Picture a protein surface where greasy isoleucines on a helix lie close to a strand edge studded with acidic side chains. A binder that settles here has to bury oil against oil while offering positive charge to the acids, and it must do both with a few short loops. That is the problem posed by the hydrogenase maturation factor HypA, from an unclassified Nitrospinota bacterium, a member of a family that helps deliver nickel to hydrogenase enzymes. The binder is a nanobody, a single antibody domain that makes contact mainly through three loops, CDR1, CDR2 and CDR3. No laboratory binding data enter this account: structures and outcomes alike are computed.

Target, HypA: MHELSIVQNILEIAESEARKNNAAKIIKVWLKIGEMSGVVADSITFCFEALKSNTIARDAELLIDHVPLTGRCKNCGNNFQISNYIFKCNTCNNTDIEIISGRELFVDELEVE
Starting nanobody: QVQLQESGGGLVQAGGSLRLSCAASRSSSFFIPSNWYRQPPGMQRELVATINAVGITEYADSVKGRFTISRDRARNTVYLQMNSLKPEDTGVYYCNANFVDIFDLSEGDYWGQGTQVTVSS

Co-folded model of the target and the binder:
Amino acid sequence: MHELSIVQNILEIAESEARKNNAAKIIKVWLKIGEMSGVVADSITFCFEALKSNTIARDAELLIDHVPLTGRCKNCGNNFQISNYIFKCNTCNNTDIEIISGRELFVDELEVE
Amino acid sequence: QVQLQESGGGLVQAGGSLRLSCAASRSSSFFIPSNWYRQPPGMQRELVATINAVGITEYADSVKGRFTISRDRARNTVYLQMNSLKPEDTGVYYCNANFVDIFDLSEGDYWGQGTQVTVSS
């Protein structure tokens, strides 16, 4: 399962960072998830709750910041939020769009004890 | 792609203070920069200050007690407060954000363009 493997990696990253800082326990994990990251936030949360029990994150809260899908028109330079996955400039209707946000998936911050 | 932008550099007399800030572009992702580097004239880029994922800070020996790194998560901004500046603090200051890719655990980073700090005697 895609989200299961991703959550295993999230926990590995979080535990590695916590151990580097001699923390006994992780109490919060902030995760940034882009609209076009390829993962479902509810599935990530479900897998996190299922996998955290045998880790130093066993009592941790997972906090998700959603990142909107945004693009830049290569024809006119307009920056805009891409709605409904329609990759067309809302000013000049050109379809040559550079994605500038929305693909993110990373651990942003930890709170530890 | 994420673009980081430094601000707050300039010319200051020895003993003075400057506050640098670094943020991702508002048209980019919500990303929190985590390191400051500097490049003195004619020298290699060197690490000045870090703040890690858990908020623990580290400093180069040459700046301890004078510089403070801090992070404003709500504004996706990292600051470097530089007090008691010396001529040897002159250089181009760069912000940097490190990440580990969750898909394959590979490492990467983003860099700003740099801001000049000049400390005159």
């Amino acid at each position: 399962m895609h989200e299961l493997s991703i959550v295993q990696n999230i926990l590995e990253i979080a535990e590695s960072e916590a151990r580097k800082n001699n923390a006994a326990k992780i109490i919060k994990v902030w995760l940034k998830i882009g609209e076009m990251s390829g993962v479902v936030a509810d599935s990530i949360t479900f897998c996190f709750e299922a996998l955290k029990s045998n880790t130093i994150a066993r009592d941790a809260e997972l906090l998700i910041d959603h990142v909107p899908l945004t693009g830049r028109c290569k024809n006119c330079g307009n920056n805009f939020q891409i709605s409904n996955y329609i990759f067309k400039c809302n000013t000049c209707n050109n379809t040559d769009i550079e994605i500038i946000s929305g693909r993110e998936l990373f651990v942003d911050e930890l709170e530890v004890e | 792609q994420v673009q980081l932008q430094e601000s707050g550099g300039g010319l200051v007399q020895a003993g003075g203070s400057l506050r640098l800030s670094c943020a991702a572009s508002r048209s980019s992702s919500f990303f929190i920069p985590s390191n400051w580097y500097r490049q003195p004239p004619g020298m290699q880029r060197e690490l000045v200050a870090t703040i890690n994922a858990v908020g623990i800070t580290e400093y180069a020996d040459s700046v301890k007690g004078r510089f403070t790194i801090s992070r404003d998560r709500a504004r996706n901004t990292v600051y470097l407060q530089m007090n008691s500046l010396k001529p040897e603090d002159t250089g181009v200051y760069y912000c940097n954000a490190n990440f580990v890719d969750i898909f394959d655990l590979s490492e990467g980073d983003y860099w700003g363009q740099g801001t000049q700090v000049t400390v005159s005697s």

Residues are numbered straight along each chain. In the starting model, the binder's CDR3 lays Val100, Ile102, Phe103 and Leu105 over the target's helix, around Ile6, Asn9 and Ile13. CDR2 rests Val54 on target Asn21, Leu110 and Val112, while framework residues Arg71 and Arg73 form salt bridges with target acids, including Glu109. Each trial below changes the working design, which is replaced only when a variant is predicted to be better.

The first trial is F31N/G55R. Phe31, in CDR1, packs on target Phe106; Gly55, in CDR2, has no steady contact. The sequence containing F31N/G55R is predicted to bind the target more tightly. Asn31 now only grazes Phe106 and Val107, whereas Arg55 packs on Glu109 and forms a salt bridge with it. The whole pose also shifts, so the gain can't be assigned to one change, though a positive charge facing an acid is a plausible contributor. Asn31 and Arg55 join the working design.

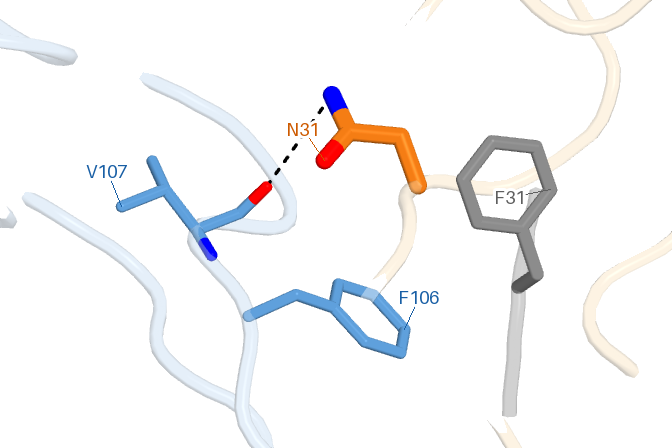
F31N, with the old binder (gray side chain) laid onto the new pose (orange side chain), beside target Phe106 and Val107 in blue. Dashes in these pictures mark polar contacts in a single prediction; the text counts only contacts that most of the models share.

Next comes R55L/L105Y. Arg55 holds its salt bridge to target Glu109, and the binder's Leu105, in CDR3, packs on target Asn9, Glu12 and Ile13. R55L/L105Y is predicted to weaken affinity for the target. Leu55 still packs on Glu109 but can't pair with its charge, which is a likely part of the loss. Tyr105 keeps its packing on Asn9 and Ile13 and adds a hydrogen bond to Glu12. The working design keeps Arg55 and Leu105.

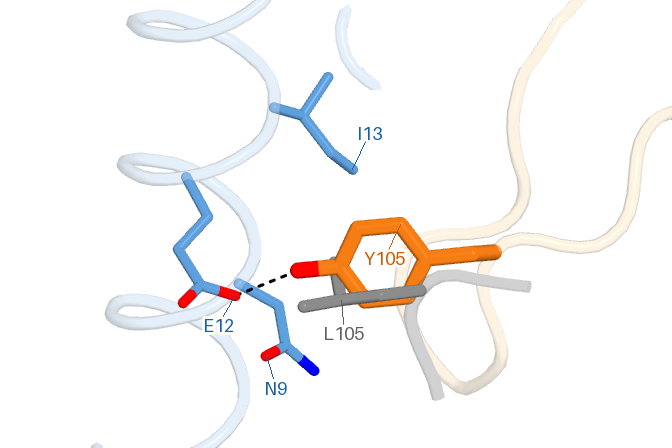
L105Y, drawn with target Asn9, Glu12 and Ile13.

The following trial is S27G/V54H. Ser27, in CDR1, packs on target Ser101 and Arg103 and hydrogen-bonds to Glu104 and to the backbone of Arg103. Val54 packs on Asn21, Leu110 and Val112. For the S27G/V54H variant, binding to the target probably deteriorates, and by a wide margin. Gly27 has no side chain to replace those bonds and merely grazes Ile100. His54 keeps the packing and gains a hydrogen bond to Asn21, so its share of the damage is unclear. Neither change is kept.

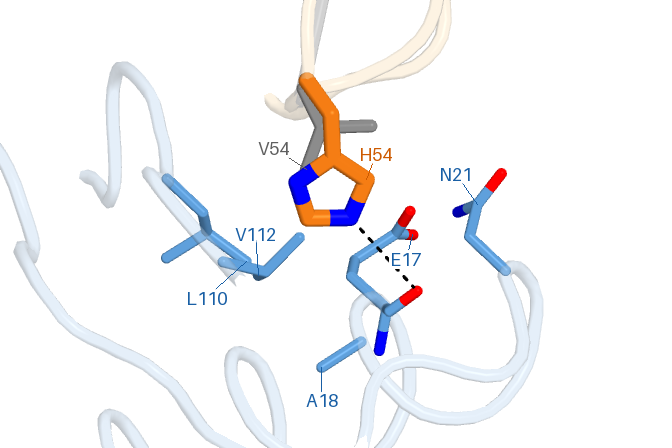
V54H, drawn with target Glu17, Ala18, Asn21, Leu110 and Val112.

S28T/F103I makes two modest swaps. Ser28, in CDR1, lies lightly against target Arg103, Glu104, Leu105 and Phe106. The binder's Phe103, in CDR3, packs on target Ile6 and Leu105, and its backbone hydrogen-bonds to Asn9. Swap in S28T/F103I and the binder is expected to end up binding just like the working design. Thr28 makes the same light contacts; Ile103 keeps Ile6 and the backbone bond but loses Leu105. Perhaps one greasy side chain stands in adequately for another here. The working design stays as it was.

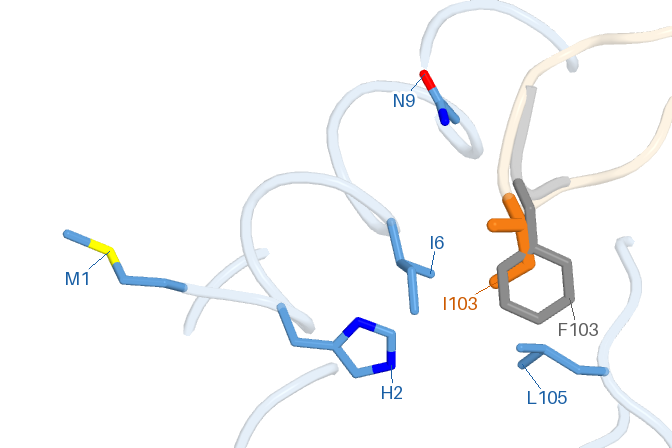
F103I, drawn with target Met1, His2, Ile6, Asn9 and Leu105.

In N31V/D104N, Asn31 starts out grazing target Phe106 and Val107, and Asp104, in CDR3, just reaches Asn9. The N31V/D104N substitution is predicted to reduce affinity for the target. Val31 touches only Phe106, lightly, and Asn104 has no steady contact. Such small local differences don't really explain the loss, and the two changes can't be separated. Asn31 and Asp104 remain.

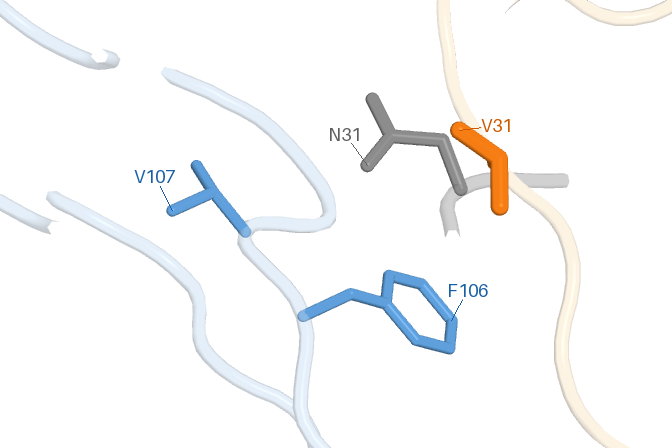
N31V, drawn with target Phe106 and Val107.

S29D/L105Y brings Tyr105 back with a different partner. Ser29, in CDR1, lightly touches target Leu105 and Phe106, while the binder's Leu105 packs on Asn9, Glu12 and Ile13. It is binding to the target that is assessed for the S29D/L105Y variant; the variant is predicted to bind far less strongly than the working design. Asp29 has no steady contact, and Tyr105 keeps its packing and adds a hydrogen bond to Asn9. A negative charge may be unwelcome near a stretch of target that includes Glu104 and Asp108. Both changes are dropped.

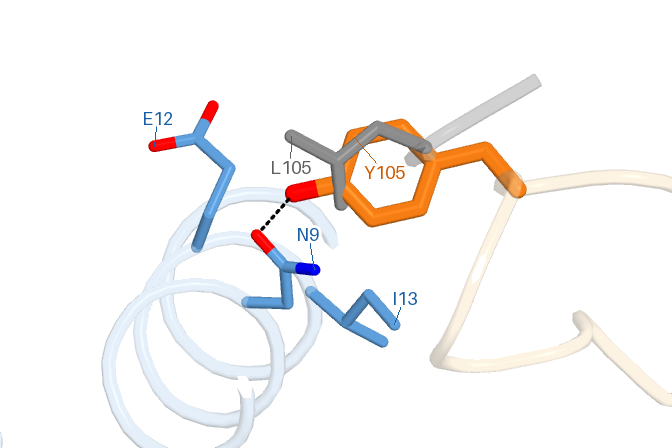
L105Y, drawn with target Asn9, Glu12 and Ile13.

S28T returns in S28T/F30W. Ser28 makes the same light contacts as before, and Phe30, also in CDR1, only brushes target Phe106. The sequence containing S28T/F30W is predicted to bind the target with unchanged tightness. Thr28 sits as Ser28 did, and Trp30 lightly touches Leu105 and Phe106. With so little contact at either position, there is probably little to gain or lose. The working design stands.

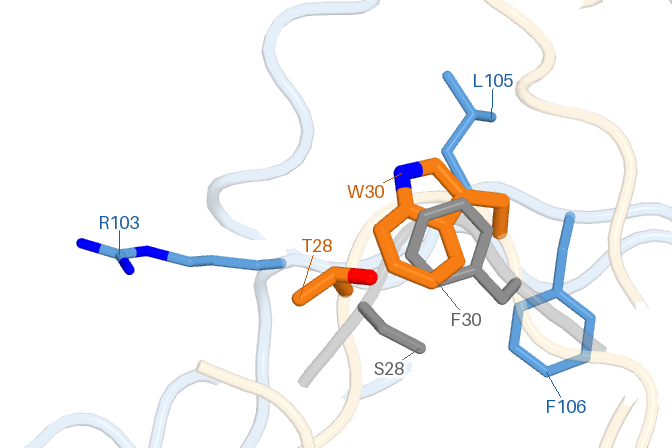
S28T/F30W, drawn with target Arg103, Leu105 and Phe106.

A53N/L105T pairs the second and third loops. Ala53, in CDR2, makes a backbone-to-backbone hydrogen bond with target Leu110, and the binder's Leu105 packs on Asn9, Glu12 and Ile13. A53N/L105T is predicted to weaken affinity for the target severely. Asn53 keeps the backbone bond and packs on Glu17, but Thr105 has no steady contact. Losing Leu105's greasy packing is the likelier cause, though Asn53 isn't cleared. Ala53 and Leu105 stay.

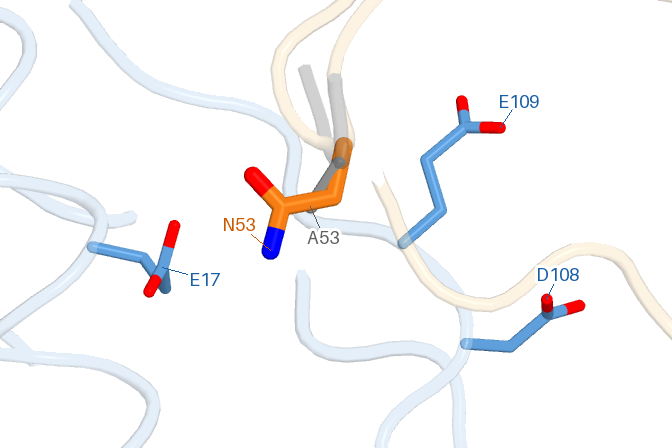
A53N, drawn with target Glu17, Asp108 and Glu109.

P33S/A53S places serine at two positions. Pro33, in CDR1, has no steady contact; Ala53 has its backbone bond to Leu110. For the P33S/A53S variant, binding to the target probably improves, and by a wide margin. Ser53 keeps the backbone bond and adds a hydrogen bond to target Glu17, while Ser33 still touches nothing. Elsewhere, the backbones of Ser27 and Ser29 now pair with that of target Leu105. A small polar side chain suits a spot beside Glu17, but the pair can't be split, and Ser33 may act indirectly. Both serines enter the working design.

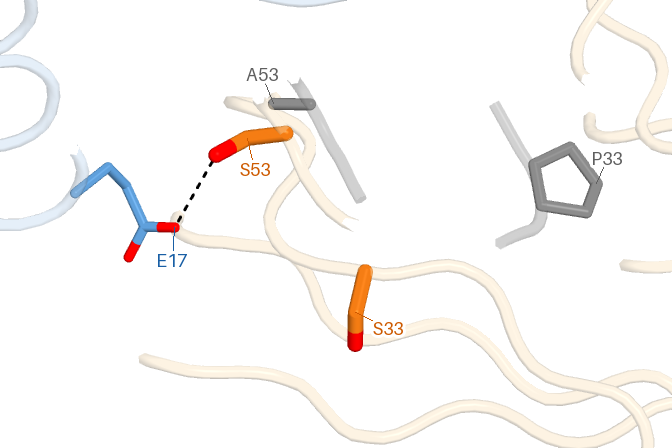
P33S/A53S, drawn with target Glu17.

S53T/I56V tests close relatives in CDR2. Ser53 hydrogen-bonds to target Glu17 and pairs with Leu110 through its backbone; Ile56 packs on Asn21. Swap in S53T/I56V and the binder is expected to end up binding just like the working design. Thr53 packs on Glu17 and Leu110 in place of the side-chain bond and keeps the backbone one; Val56 only grazes Asn21. Both replacements are close in size to the originals, which may be why little changes. Ser53 and Ile56 are retained.

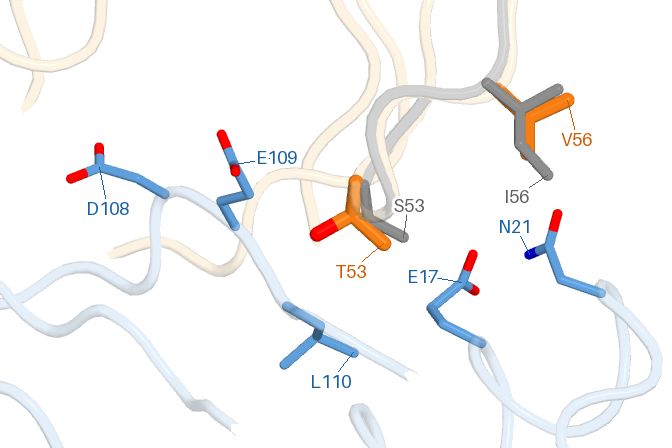
S53T/I56V, drawn with target Glu17, Asn21, Asp108, Glu109 and Leu110.

In S27Y/S53R, Ser27 begins with its backbone bond to target Leu105, and Ser53 with its bonds to Glu17 and Leu110. The S27Y/S53R substitution is predicted to reduce affinity for the target greatly. Tyr27 keeps its backbone bond and packs on Arg103. Arg53 hydrogen-bonds to the backbone of Asp108 and packs on Glu109, yet neighboring Asn31 loses its contacts with Val107 and Asp108. Arginine is far bulkier than serine and may crowd this spot. Neither change is carried forward.

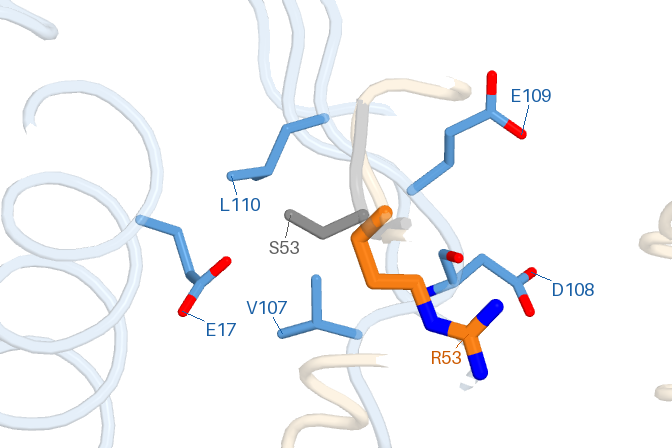
S53R, drawn with target Glu17, Val107, Asp108, Glu109 and Leu110.

N31F/S53D revisits both loops. Asn31 pairs with target Val107 through its backbone, and its side chain packs on Asp108 and hydrogen-bonds to that residue's backbone. Ser53 bonds to Glu17 and Leu110 as before. It is binding to the target that is assessed for the N31F/S53D variant; the variant is predicted to bind as strongly as the working design. Phe31 keeps the backbone pairing and the packing on Asp108. Asp53 keeps its bond to Leu110 but sits near Glu17, a like charge that would be expected to hurt. The contacts don't settle why it doesn't. The working design is unchanged.

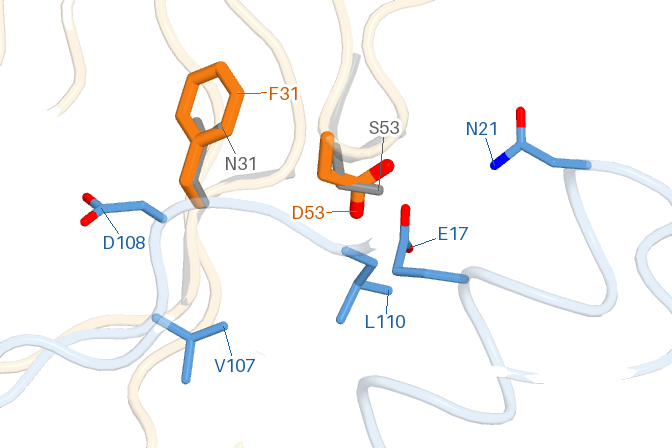
N31F/S53D, drawn with target Glu17, Asn21, Val107, Asp108 and Leu110.

S27Y/S29H puts two rings into CDR1. Ser27 pairs with target Leu105 through its backbone, and Ser29 does the same with Leu105 and Val107. The sequence containing S27Y/S29H is predicted to bind the target with unchanged tightness. Every one of those backbone bonds survives, which may be what matters; Tyr27 also packs on Arg103 and His29 on Phe106. Since Tyr27 is tolerated here, S53R becomes the likelier culprit in S27Y/S53R. Both serines stay.

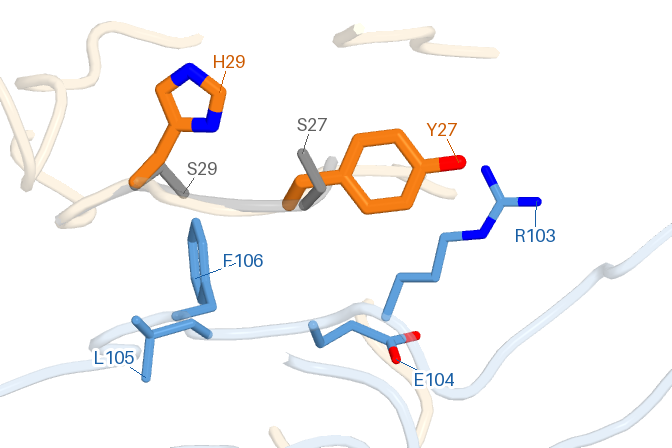
S27Y/S29H, drawn with target Arg103, Glu104, Leu105 and Phe106.

S29E/F30D introduces two acids. Ser29 has its backbone bonds to target Leu105 and Val107, and Phe30, in the current pose, packs on Ile10, Ile13, Ala14, Val107 and Leu110. S29E/F30D is predicted to weaken affinity for the target severely. The pose shifts: Glu29 packs on Arg103 without the backbone bonds, and Asp30 barely reaches Phe106. A charged side chain is a poor substitute for an aromatic one among greasy neighbors, a likely reason for much of the loss. Ser29 and Phe30 remain.

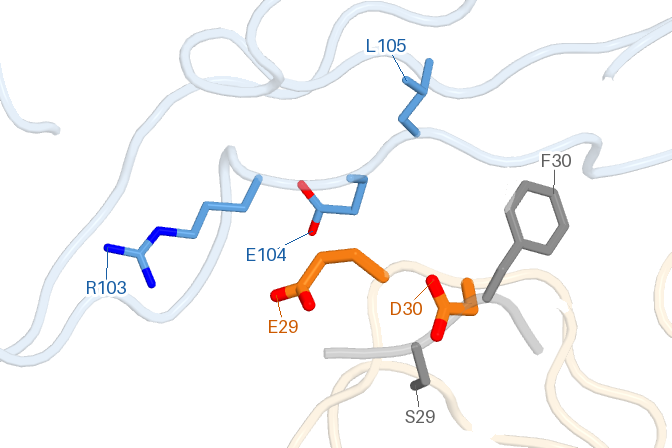
S29E/F30D, with the old binder laid onto the new pose, beside target Arg103, Glu104 and Leu105.

S29A/F30L is gentler on the same two positions, which begin with the same contacts. For the S29A/F30L variant, binding to the target probably deteriorates. Ala29 keeps both backbone bonds and packs on Phe106. Leu30 packs only on Ile13 and Val107, so the smaller, non-aromatic side chain probably fills the greasy patch less well. The working design holds.

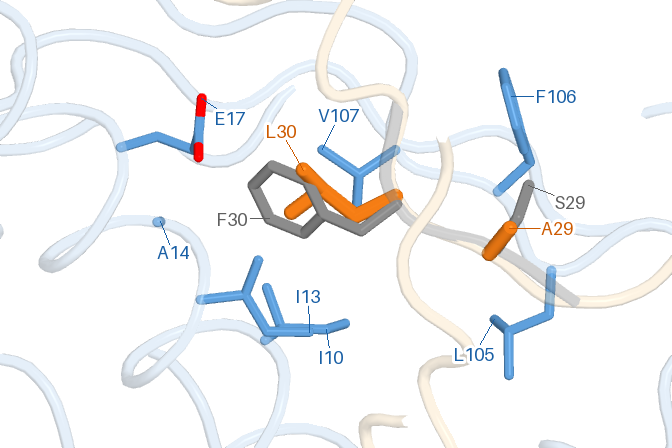
S29A/F30L, drawn with target Ile10, Ile13, Ala14, Glu17, Leu105, Phe106 and Val107.

F30N/F103L changes two phenylalanines. Phe30 covers its greasy patch; the binder's Phe103 packs on target His2, Ile6 and Leu105, with a backbone bond to Asn9. Swap in F30N/F103L and the binder is expected to end up a weaker binder. Asn30 packs on Phe106 and Val107 and hydrogen-bonds to the backbone of Val107, but leaves the isoleucines, and Ser29 loses its backbone bonds. Leu103 keeps only Ile6 and the bond to Asn9. Polar Asn30 is probably a poor match for the patch, though Leu103 may contribute. Neither change is adopted.

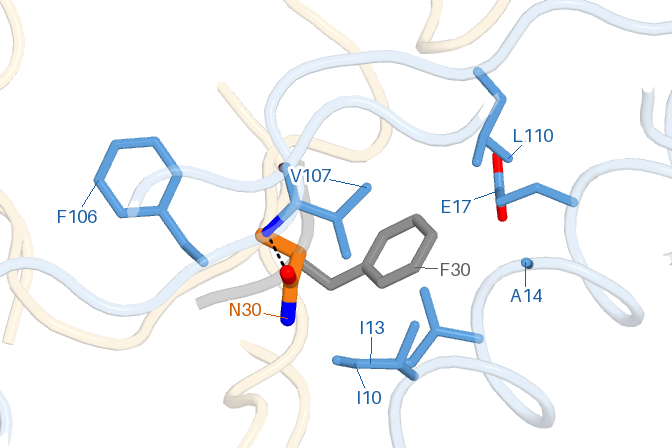
F30N, drawn with target Ile10, Ile13, Ala14, Glu17, Phe106, Val107 and Leu110.

The best design overall is therefore the one that carries F31N, P33S, A53S and G55R, predicted to bind far more tightly than the starting nanobody.

Final nanobody: QVQLQESGGGLVQAGGSLRLSCAASRSSSFNISSNWYRQPPGMQRELVATINSVRITEYADSVKGRFTISRDRARNTVYLQMNSLKPEDTGVYYCNANFVDIFDLSEGDYWGQGTQVTVSS

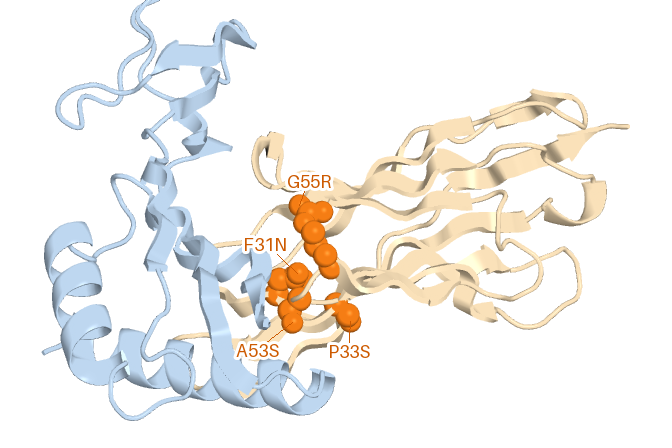
The whole final complex, with the target in pale blue, the binder in pale orange, and the side chains that differ from the start as orange spheres.

What does this target want from a binder? The predictions favor a broad aromatic side chain at position 30, over target Ile10, Ile13, Ala14, Val107 and Leu110; Leu, Asn and Asp all appear in weaker variants, each with a partner change. They favor leucine at 105, since Tyr and Thr appear only in losing pairs, and a greasy residue at 103, where Ile passes but Leu is unproven. In CDR2, keep Val54 and a small greasy residue at 56, and keep position 53 compact: Ser, Thr and Asp all fare well, while Arg probably crowds it. Arg55, with Arg71 and Arg73, answers the acids around Glu109.

Along CDR1, preserve the backbone pairing of Ser27 and Ser29 with the target strand. Tyr27 and His29 are tolerated, whereas acids at 29 appear only in badly weakened pairs. Position 31 accepts Asn or Phe, with Val doubtful, and what Ser33 contributes remains open. Above all, avoid putting charge or polarity where the greasy patch needs covering, and don't count contacts as proof: several variants gain a hydrogen bond and are still predicted to bind more weakly.